# Interface changes in a minibinder against Arabidopsis ABCG3

The target was ABC transporter G family member 3 (ABCG3) from Arabidopsis thaliana.

Target sequence: IAWKDLTVTMKGKRKYSDKVVKSSNGYAFPGTMTVIMGPAKSGKSTLLRALAGRLPPSAKMYGEVFVNGSKSHMPYGSYGFVERETQLIGSLTVREFLYYSALLQLPGFLFQKRSVVEDAIQAMSLSDYANKLIGGHCYMKGLRSGERRRVSIARELVMRPHILFIDEPLYHLDSVSALLMMVTLKKLASMGCTLVFTIYQSSTEVFGLFDRICLLSNGNTLFFGETLACLQHFSNAGFPCPI

Starting binder sequence: SPEDLQRLAEKIIELTREIFRALLLAKQGDPETALRKIEDLERKLQELEDEIGKYSPEEAKRLQDEVEKLRQLLEYIRKLIEFLLRE

Predicted complex (target, then binder):
């Protein structure tokens, strides 16, 4: 996927439109992890949604998005989008939730979807949790935040997407859970899934796992390139790297 | 009592599974039977919500939130089954 001169405007709370993303350029290669980094209100979630075709009705997109060299919309089922906060059904086990999510999204293959569910469980390191309730409160004890976040991603993997967009995969995770998430996503990417996701900030260990960085501030792309080039660029300028 | 709220949580779990069994039945080619099961489950959900309402909001808030999630799920599945019946 690639984007050129991508600008997104949104109606502000005060009756005028602001440019949330300003003439951004970038790309993500198949099977790689491309990370959109930036502080709050940098435009990173808006850029992610623009690339996925998930902009709200109040937003206008200008510029071009290319998938495999074409200006086409991504077909249904070819991509996944994981929201920052995903509503899970606490009264189901992990396996049940993934199976019934598949039933709701995929007509005509009800009896053949068990292998896709098991693959998603394995891909997100959920094998030890597959028969546990998702839960989330005192009367339905269940998963912790790291496991719940991995279930959210696994739900989208049931569709076997070629490209997976994730809004803040590390949201509200402790450092250990965050590292496990990134190692898991790196492995997922190495198996052929193209990952594009947003991150507010990262540790040194997590930063080293990214293939490409799109650094945003106030809608402007401050840097786009390979991770090592990002470190050299800011080191040479004497500016603190995000690590 | 905590034991009573735990028992209600178990009823929510079973009801959730019945909802998904009805969805499976509809997709296996019997949406008419599935719709009747959904209508029965809607009644059971209302009875469960009424029973949870006998407890204080502080005690029951989490269970009420789960019931609301199930109500939204039932509405979605009902519409899906009605669509299947019209084809």
């Amino acid at each position: 996927i690639a984007w050129k001169d991508l600008t997104v405007t949104m109606k502000g709370k005060r009756k005028y439109s602001d440019k949330v993303v300003k003439s951004s350029n970038g790309y993500a290669f198949p099977g790689t992890m491309t990370v959109i980094m930036g502080p709050a209100k940098s435009g990173k979630s808006t850029l992610l949604r623009a690339l996925a075709g998930r902009l709200p009705p109040s937003a206008k997109m200008y510029g071009e998005v290319f998938v495999n060299g074409s200006k086409s919309h991504m077909p249904y089922g070819s991509y996944g989008f994981v929201e920052r906060e995903t509503q899970l059904i606490g009264s189901l086990t992990v396996r049940e939730f993934l199976y019934y999510s598949a039933l709701l999204q995929l007509p005509g293959f009800l009896f053949q979807k068990r292998s896709v569910v098991e693959d998603a469980i394995q891909a997100m390191s959920l094998s030890d949790y597959a028969n546990k309730l998702i839960g989330g409160h005192c009367y339905m004890k269940g998963l912790r935040s790291g496991e719940r976040r991995r279930v959210s991603i696994a739900r989208e993997l049931v569709m076997r997407p070629h490209i997976l967009f994730i809004d803040e995969p590390l949201y509200h995770l402790d450092s250990v859970s965050a590292l496990l998430m990134m190692v898991t996503l790196k492995k997922l990417a190495s198996m052929g899934c193209t990952l594009v996701f947003t991150i507010y900030q990262s540790s040194t260990e997590v930063f080293g796992l990214f293939d490409r960085i799109c650094l945003l501030s106030n809608g402007n792309t401050l840097f786009f390139g390979e991770t090592l080039a990002c470190l050299q660029h800011f080191s040479n300028a004497g500016f603190p790297c995000p690590i | 009592s905590p034991e009573d709220l735990q028992r209600l949580a178990e009823k929510i779990i079973e009801l959730t599974r019945e909802i998904f069994r009805a969805l499976l039945l509809a997709k296996q080619g019997d949406p008419e039977t599935a719709l009747r099961k959904i209508e029965d489950l809607e009644r059971k959900l209302q009875e469960l919500e009424d029973e949870i309402g006998k407890y204080s909001p502080e005690e029951a808030k989490r269970l009420q939130d789960e019931v609301e999630k199930l109500r939204q799920l039932l509405e979605y599945i009902r519409k899906l089954i009605e669509f299947l019946l019209r084809e």

All structures and binding effects were computed rather than measured, and may be mistaken.

## The central face around target Ile89 and Ser91

Step 1 introduced Gln6Ile/Thr16Ser/Arg17Asn into binder helix 1, and predicted affinity did not depart from that of the starting design, which remained the running best. Ile6 lay against target Tyr139 but could not make glutamine's hydrogen bond to its backbone. Ser16 hydrogen-bonded to target Ser91 but lost threonine's contact with Leu92, and Asn17 gave up the salt bridge to target Glu96. New contacts from binder Ile19 and Phe20 may have compensated.

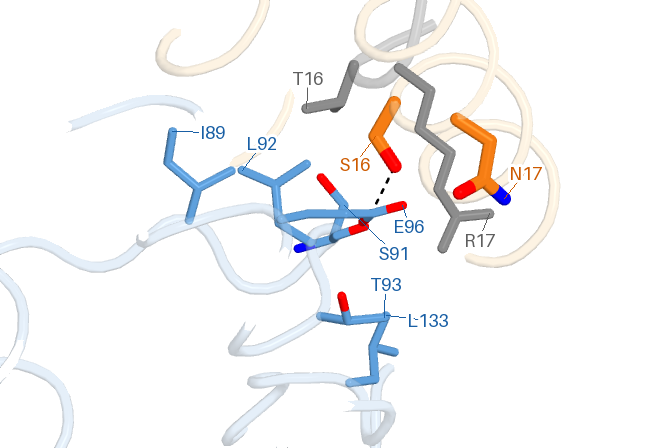
Thr16Ser/Arg17Asn near target Ser91, Leu92 and Glu96, with old side chains gray, new ones orange and target residues blue. Dashes in these pictures mark polar contacts in a single prediction; the description keeps to bonds found in a majority of the models.

In step 2, the binder bearing Val67Ile/Gln72Glu/Leu73Trp in helix 3 was predicted to engage the target more tightly, and became the running best. Leu73 had only grazed target Ile89, whereas Trp73 rested against both Ile89 and Leu104. Neither Ile67 nor Glu72 held a target contact. A broad indole spanning two aliphatic side chains plausibly explained the gain, although the swap was not isolated and contacts around target Tyr139 also rearranged.

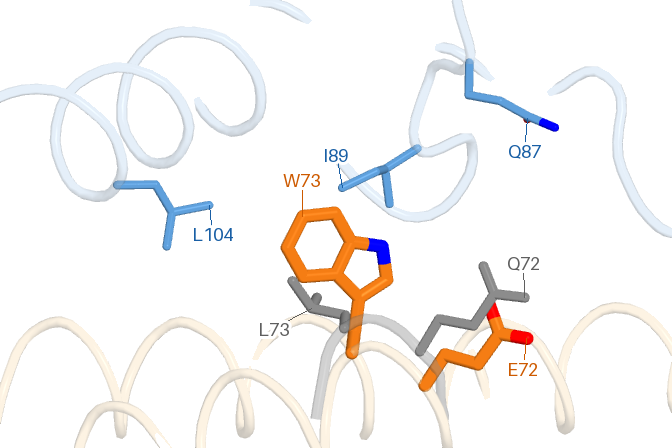
Leu73Trp/Gln72Glu with target Gln87, Ile89 and Leu104.

## The flanks at target Leu103 and Tyr139

Carrying Ile19Val/Leu24Tyr/Ile67Val in step 3, the modelled complex appeared less stable than the running best. In helix 1, Leu24 had touched target Tyr99 and Leu103, but Tyr24 kept only Tyr99, suggesting that the larger, more polar ring fitted poorly. Binder positions 19 and 67 made no lasting target contact before or after.

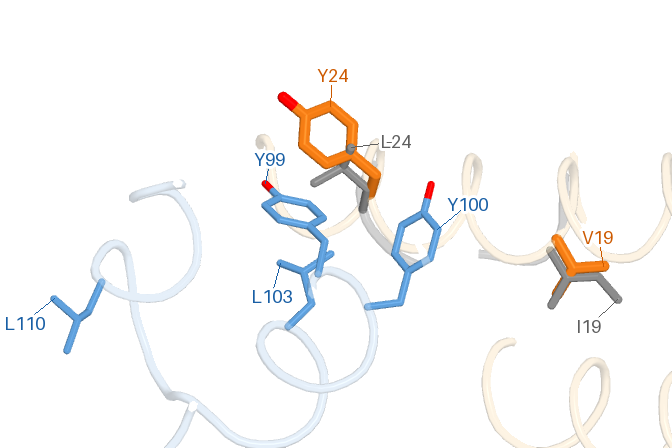
Leu24Tyr/Ile19Val with target Tyr99, Tyr100, Leu103 and Leu110.

The step 4 variant, Ile19Val/Ile67Val/Tyr76Leu, was predicted to be affinity-lowering. Tyr76 in helix 3 had brushed target Leu104, and the shorter leucine lost that touch. Binder Arg62 also left target Tyr139, as in step 3. These small changes did not clearly explain the decline.

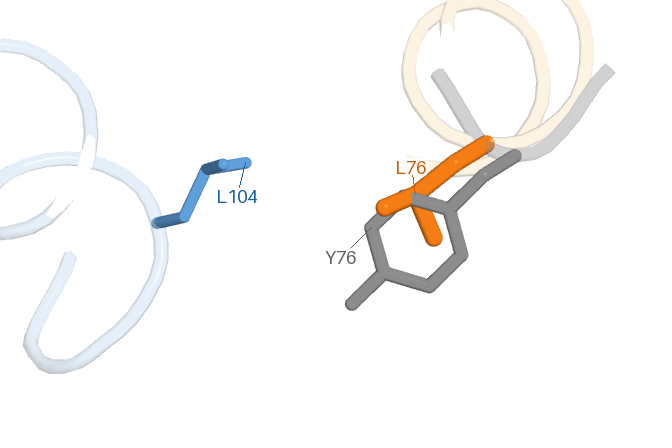
Tyr76Leu with target Leu104.

Engineered into the running best in step 5, Pro2Leu/Ile19Val/Ile67Val preserved predicted binding and was not adopted. Leu2, at the start of helix 1, reached target Tyr139 where proline had not, without evident benefit. Because the two valines were tolerated here, Leu24Tyr and Tyr76Leu became the likelier causes of the preceding declines.

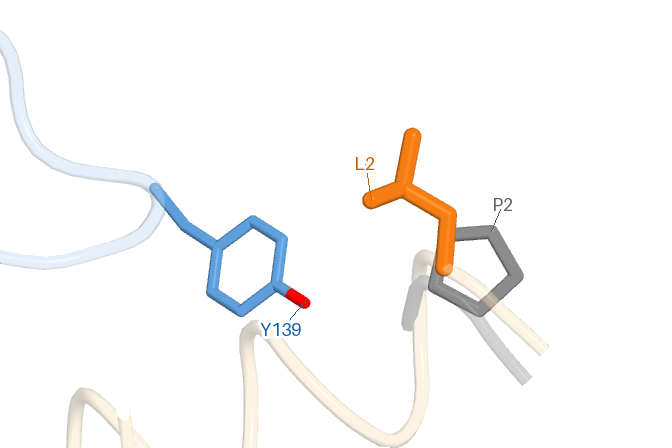
Pro2Leu with target Tyr139.

For step 6, Ile19Val/Lys27Arg/Ile67Val, the affinity prediction showed no departure from the running best, which stood. Arg27 in helix 1 kept lysine's hydrogen bond to the backbone of target Leu103, though it no longer nestled against that residue. Either long, positively charged donor seemed acceptable. Binder Arg62 again left target Tyr139, so that loss alone was unlikely to explain steps 3 and 4.

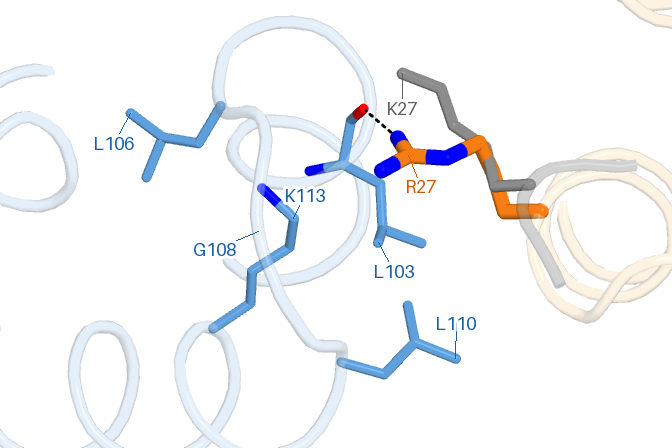
Lys27Arg with target Leu103, Leu110 and neighbouring residues.

In step 7, the binder bearing Leu5Phe/Ile19Val/Ile67Val was predicted to engage the target slightly more tightly, and all three swaps were carried forward. Leu5 in helix 1 had by then only skimmed target Tyr139, whereas Phe5 settled against it. With both valines still lacking steady target contacts, the meeting of aromatic rings was a plausible source of the small gain.

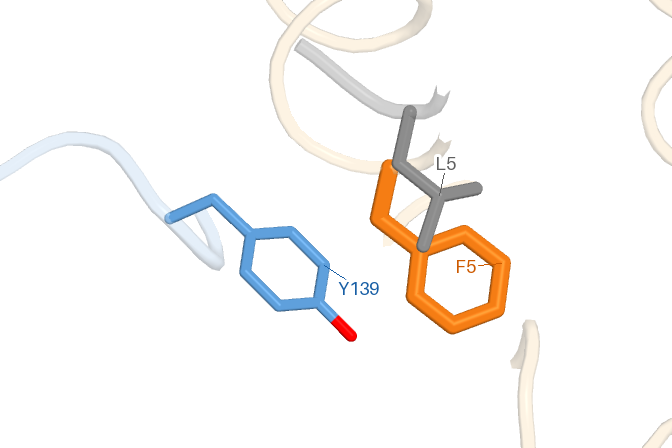
Leu5Phe with target Tyr139.

## The hydrophobic patch around target Tyr100 and Leu104

With Phe20Val/Glu66Thr in step 8, the computed complex appeared less stable than the running best. Phe20, in helix 1, had contacted target Ile89, Leu92 and Tyr100, and valine exchanged Ile89 for Tyr99. In helix 3, Glu66 had leaned on target His137, while Thr66 hydrogen-bonded to it and touched Met140. The binder shifted, and its Leu23 and Trp73 both lost target Leu104. Removing the central ring may have unsettled this hydrophobic cluster, but the swaps were not separated.

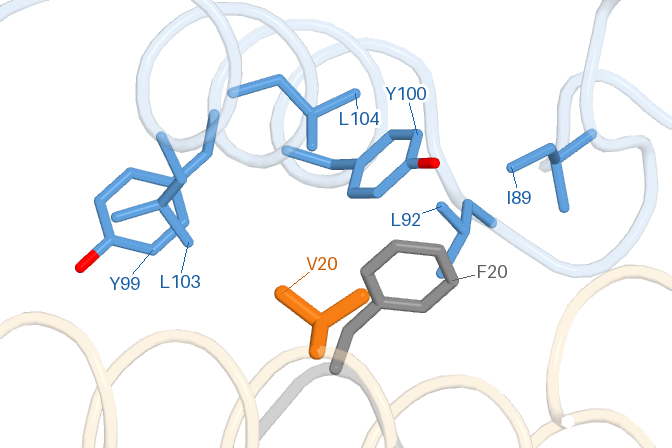
Phe20Val with target Ile89, Leu92, Tyr99 and Tyr100.

Variant Gln46Glu/Leu80Ile, in step 9, was predicted to be slightly affinity-enhancing and became the running best. Position 46 in helix 2 made no persistent target contact, and position 80 in helix 3 only grazed target Leu104 with either side chain. The contacts did not explain the gain.

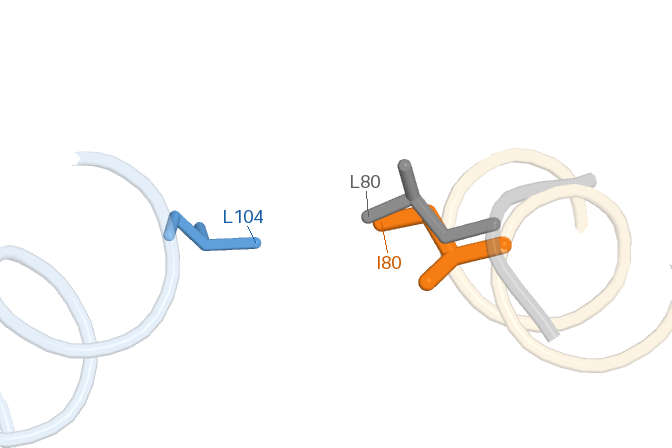
Leu80Ile with target Leu104.

## The target's His137–Met140 loop and the interface edges

Introduced in step 10, Ile13Trp loosened predicted binding. Ile13 in helix 1 had sat among target Ser91, Leu133 and Met140. Tryptophan lost Leu133 but added Tyr139 and a hydrogen bond to His137. Further along the helix, binder Thr16 and Leu24 lost contact with target Ser91 and Tyr99, respectively, suggesting that the extra bulk disturbed how the helix sat.

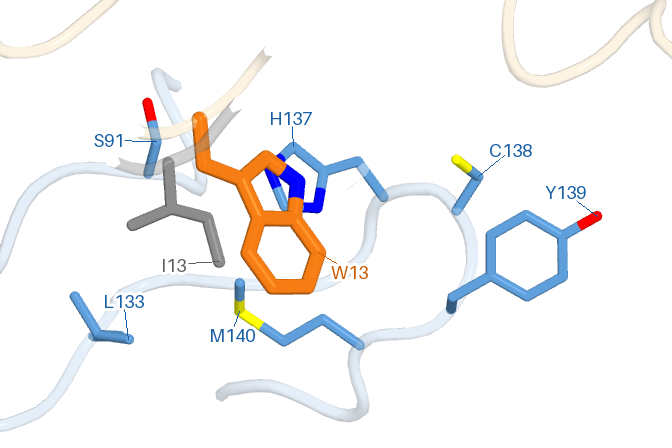
Ile13Trp with target Ser91, Leu133 and His137 through Met140.

Predicted affinity for Arg62Leu, in step 11, was level with the running best, which was retained. In helix 3, arginine's contact with target Cys138 gave way to leucine's with Tyr139. Binder Ile13, Glu59 and Tyr76 also gained contacts, without a net advantage.

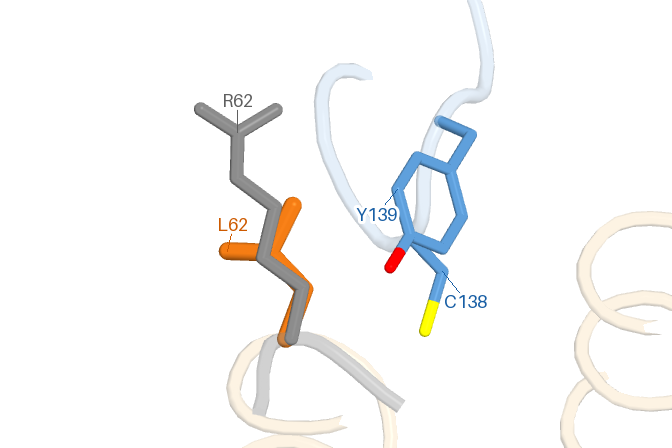
Arg62Leu with target Cys138 and Tyr139.

In step 12, the binder bearing Val19Leu/Arg62Tyr was expected to engage the target about as tightly as the running best, and was not kept. Tyr62 traded target Cys138 for His137, Tyr139 and Met140, while position 19 still held no target contact. Binder Leu63 and Glu66 lost their contacts with target Tyr139 and His137, so the ring may partly have displaced its neighbours.

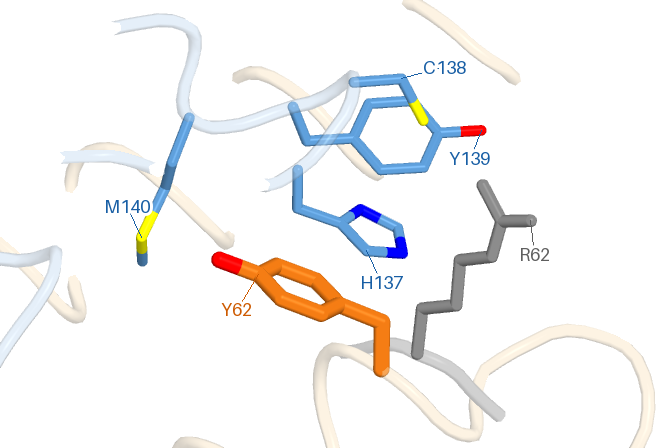
Arg62Tyr with target His137 through Met140.

Carrying Phe5Leu/Arg62Leu in step 13, the modelled complex appeared more stable, and this design became the running best. Leu5 kept contact with target Tyr139, Leu62 exchanged Cys138 for His137 and Tyr139, and binder Ile12 and Glu66 gained target Met140. Since Arg62Leu alone had been neutral, the positions seemed coupled: two leucines may have accommodated the loop better than a leucine and a phenylalanine.

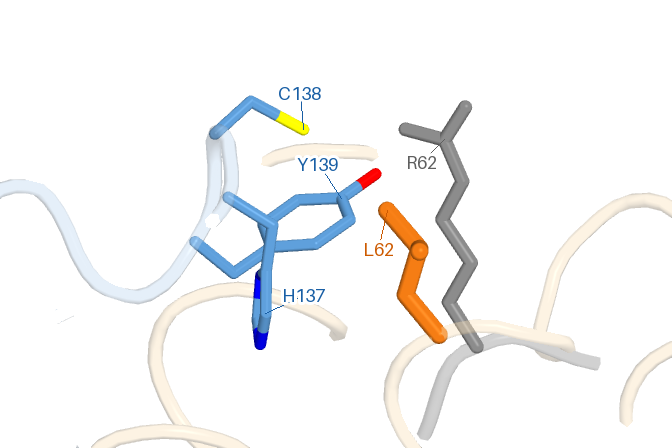
Arg62Leu with target His137, Cys138 and Tyr139.

The step 14 variant, Glu46Gln/Leu62Glu/Ile80Leu, was computed to be affinity-lowering. Glu62 retained target His137 but lost Tyr139, while contacts at binder positions 46 and 80 were unchanged. A carboxylate was probably a poorer partner than leucine for the aromatic ring.

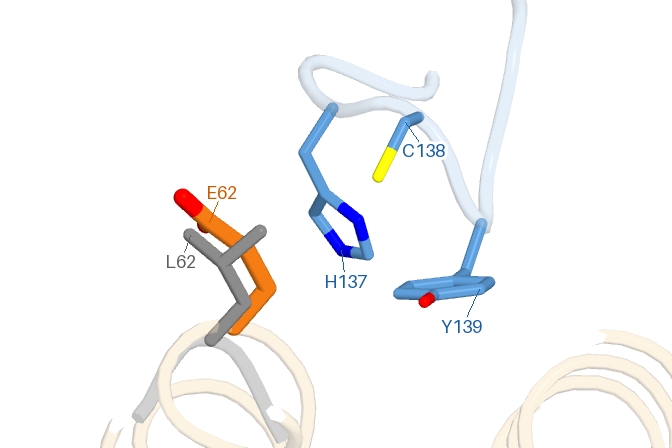
Leu62Glu with target His137, Cys138 and Tyr139.

Engineered into the running best in step 15, Glu46Gln/Ile80Leu preserved predicted binding and was not adopted. Position 46 remained off the interface, and position 80 still only brushed target Leu104. This pointed to Leu62Glu as the cause of the previous decline, and suggested that the slight gain in step 9 was marginal or depended on context.

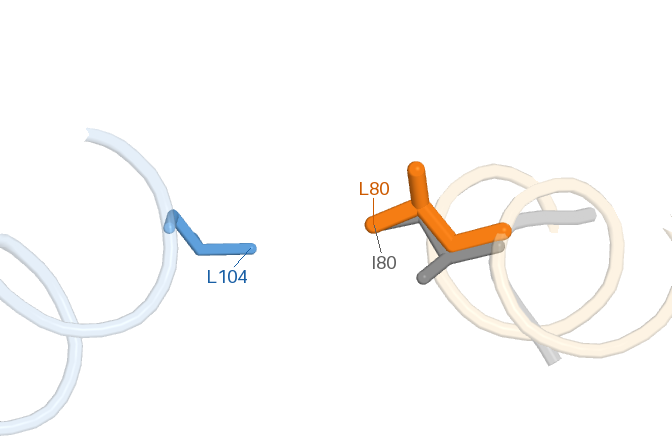
Ile80Leu with target Leu104.

For Ala9Met/Ile12Leu in helix 1, step 16 gave a decline in predicted affinity. Ala9 had touched only target Tyr139, and methionine added His137 and Met140, but Leu12 lost isoleucine's contact with Met140. Binder Leu24, Gln28 and Glu66 each lost a contact too. Crowding at position 9, altered branching at position 12, or both could have been responsible.

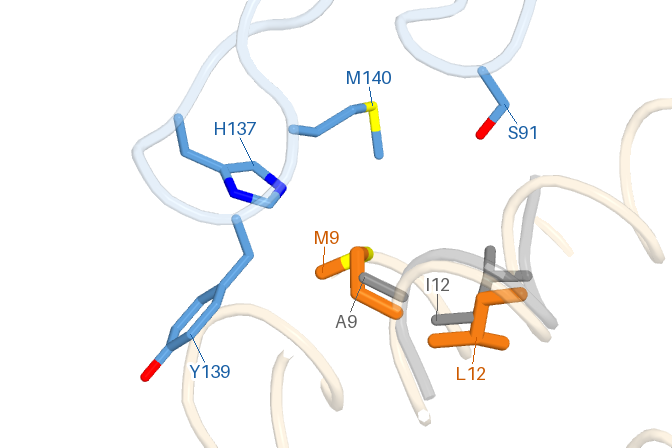
Ala9Met/Ile12Leu with target Ser91, His137, Tyr139 and Met140.

In step 17, the binder bearing Glu46Gln/Leu62Arg/Ile80Phe was predicted to engage the target far less tightly than the running best. Leucine's contacts with target His137 and Tyr139 gave way to arginine's glancing ones with Cys138 and Tyr139, and Phe80 lost the light touch on target Leu104. Binder Gln6 lost target Tyr139, including the backbone hydrogen bond, and Ile12 lost Met140. A weaker hold on the loop probably contributed, but earlier designs had tolerated Arg62, so the bulky Phe80 may have shared responsibility.

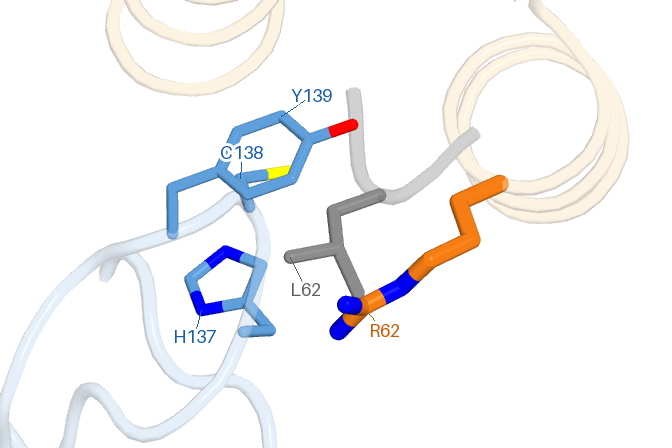
Leu62Arg with target His137, Cys138 and Tyr139.

With Lys27Met/Glu66Asn in step 18, the computed complex appeared less stable than the running best. Met27 still touched target Leu103. Asn66 kept target Met140 and the hydrogen bond to His137, but lay less snugly against the histidine. Binder Leu24 lost target Tyr99 and Leu103, and binder Leu63 lost Tyr139. Thinner packing at both ends may have caused the decline, which could not be assigned to either swap.

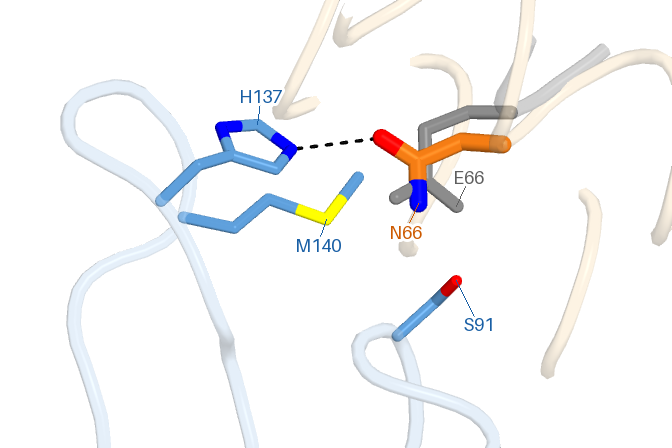
Glu66Asn with target Ser91, His137 and Met140.

## The whole interface

The overall best design came from step 13 and differed from the start by Ile19Val/Gln46Glu/Arg62Leu/Gln72Glu/Leu73Trp/Leu80Ile. Its predicted binding was far better than the starting design's, with moderate confidence in the modelled interface.

Final binder sequence: SPEDLQRLAEKIIELTREVFRALLLAKQGDPETALRKIEDLERKLEELEDEIGKYSPEEAKLLQDEVEKLREWLEYIRKIIEFLLRE

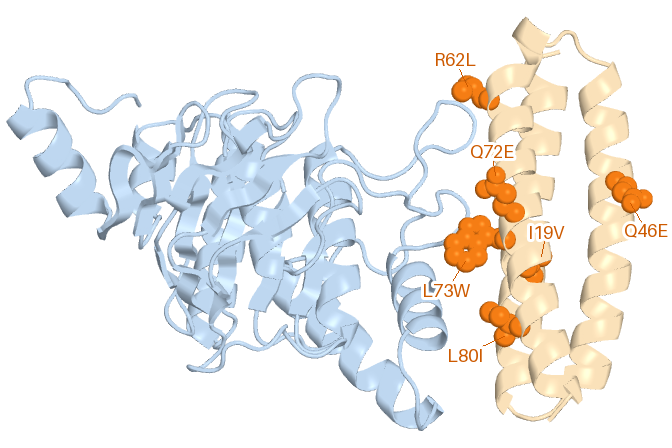
The final complex, with the target pale blue, the binder pale orange and side chains that differ from the start as orange spheres.

The predictions favored a largely hydrophobic face built from binder helices 1 and 3. At its centre, aromatic Phe20 and Trp73 together covered target Ile89, Leu92, Tyr100 and Leu104. Beside them, binder Leu23, Leu24 and a long basic residue at 27 met target Leu103. At the target's His137–Met140 loop, they favored leucines at binder positions 5 and 62 together, supported by Leu63, a small Ala9, branched Ile12 and Ile13, and a hydrogen-bonding Glu66. The polar contacts of binder Gln6 and Arg17 seemed replaceable, at least in the starting design.

The predictions argued against tryptophan at binder position 13 and glutamate at 62. Less certainly, because these swaps came in groups, they disfavored shrinking Phe20 or Tyr76, shortening Glu66, and placing bulkier residues at 9, 24 or 80. Overall, they favored side chains that filled out the hydrophobic face without costing other binder residues their hold on the target.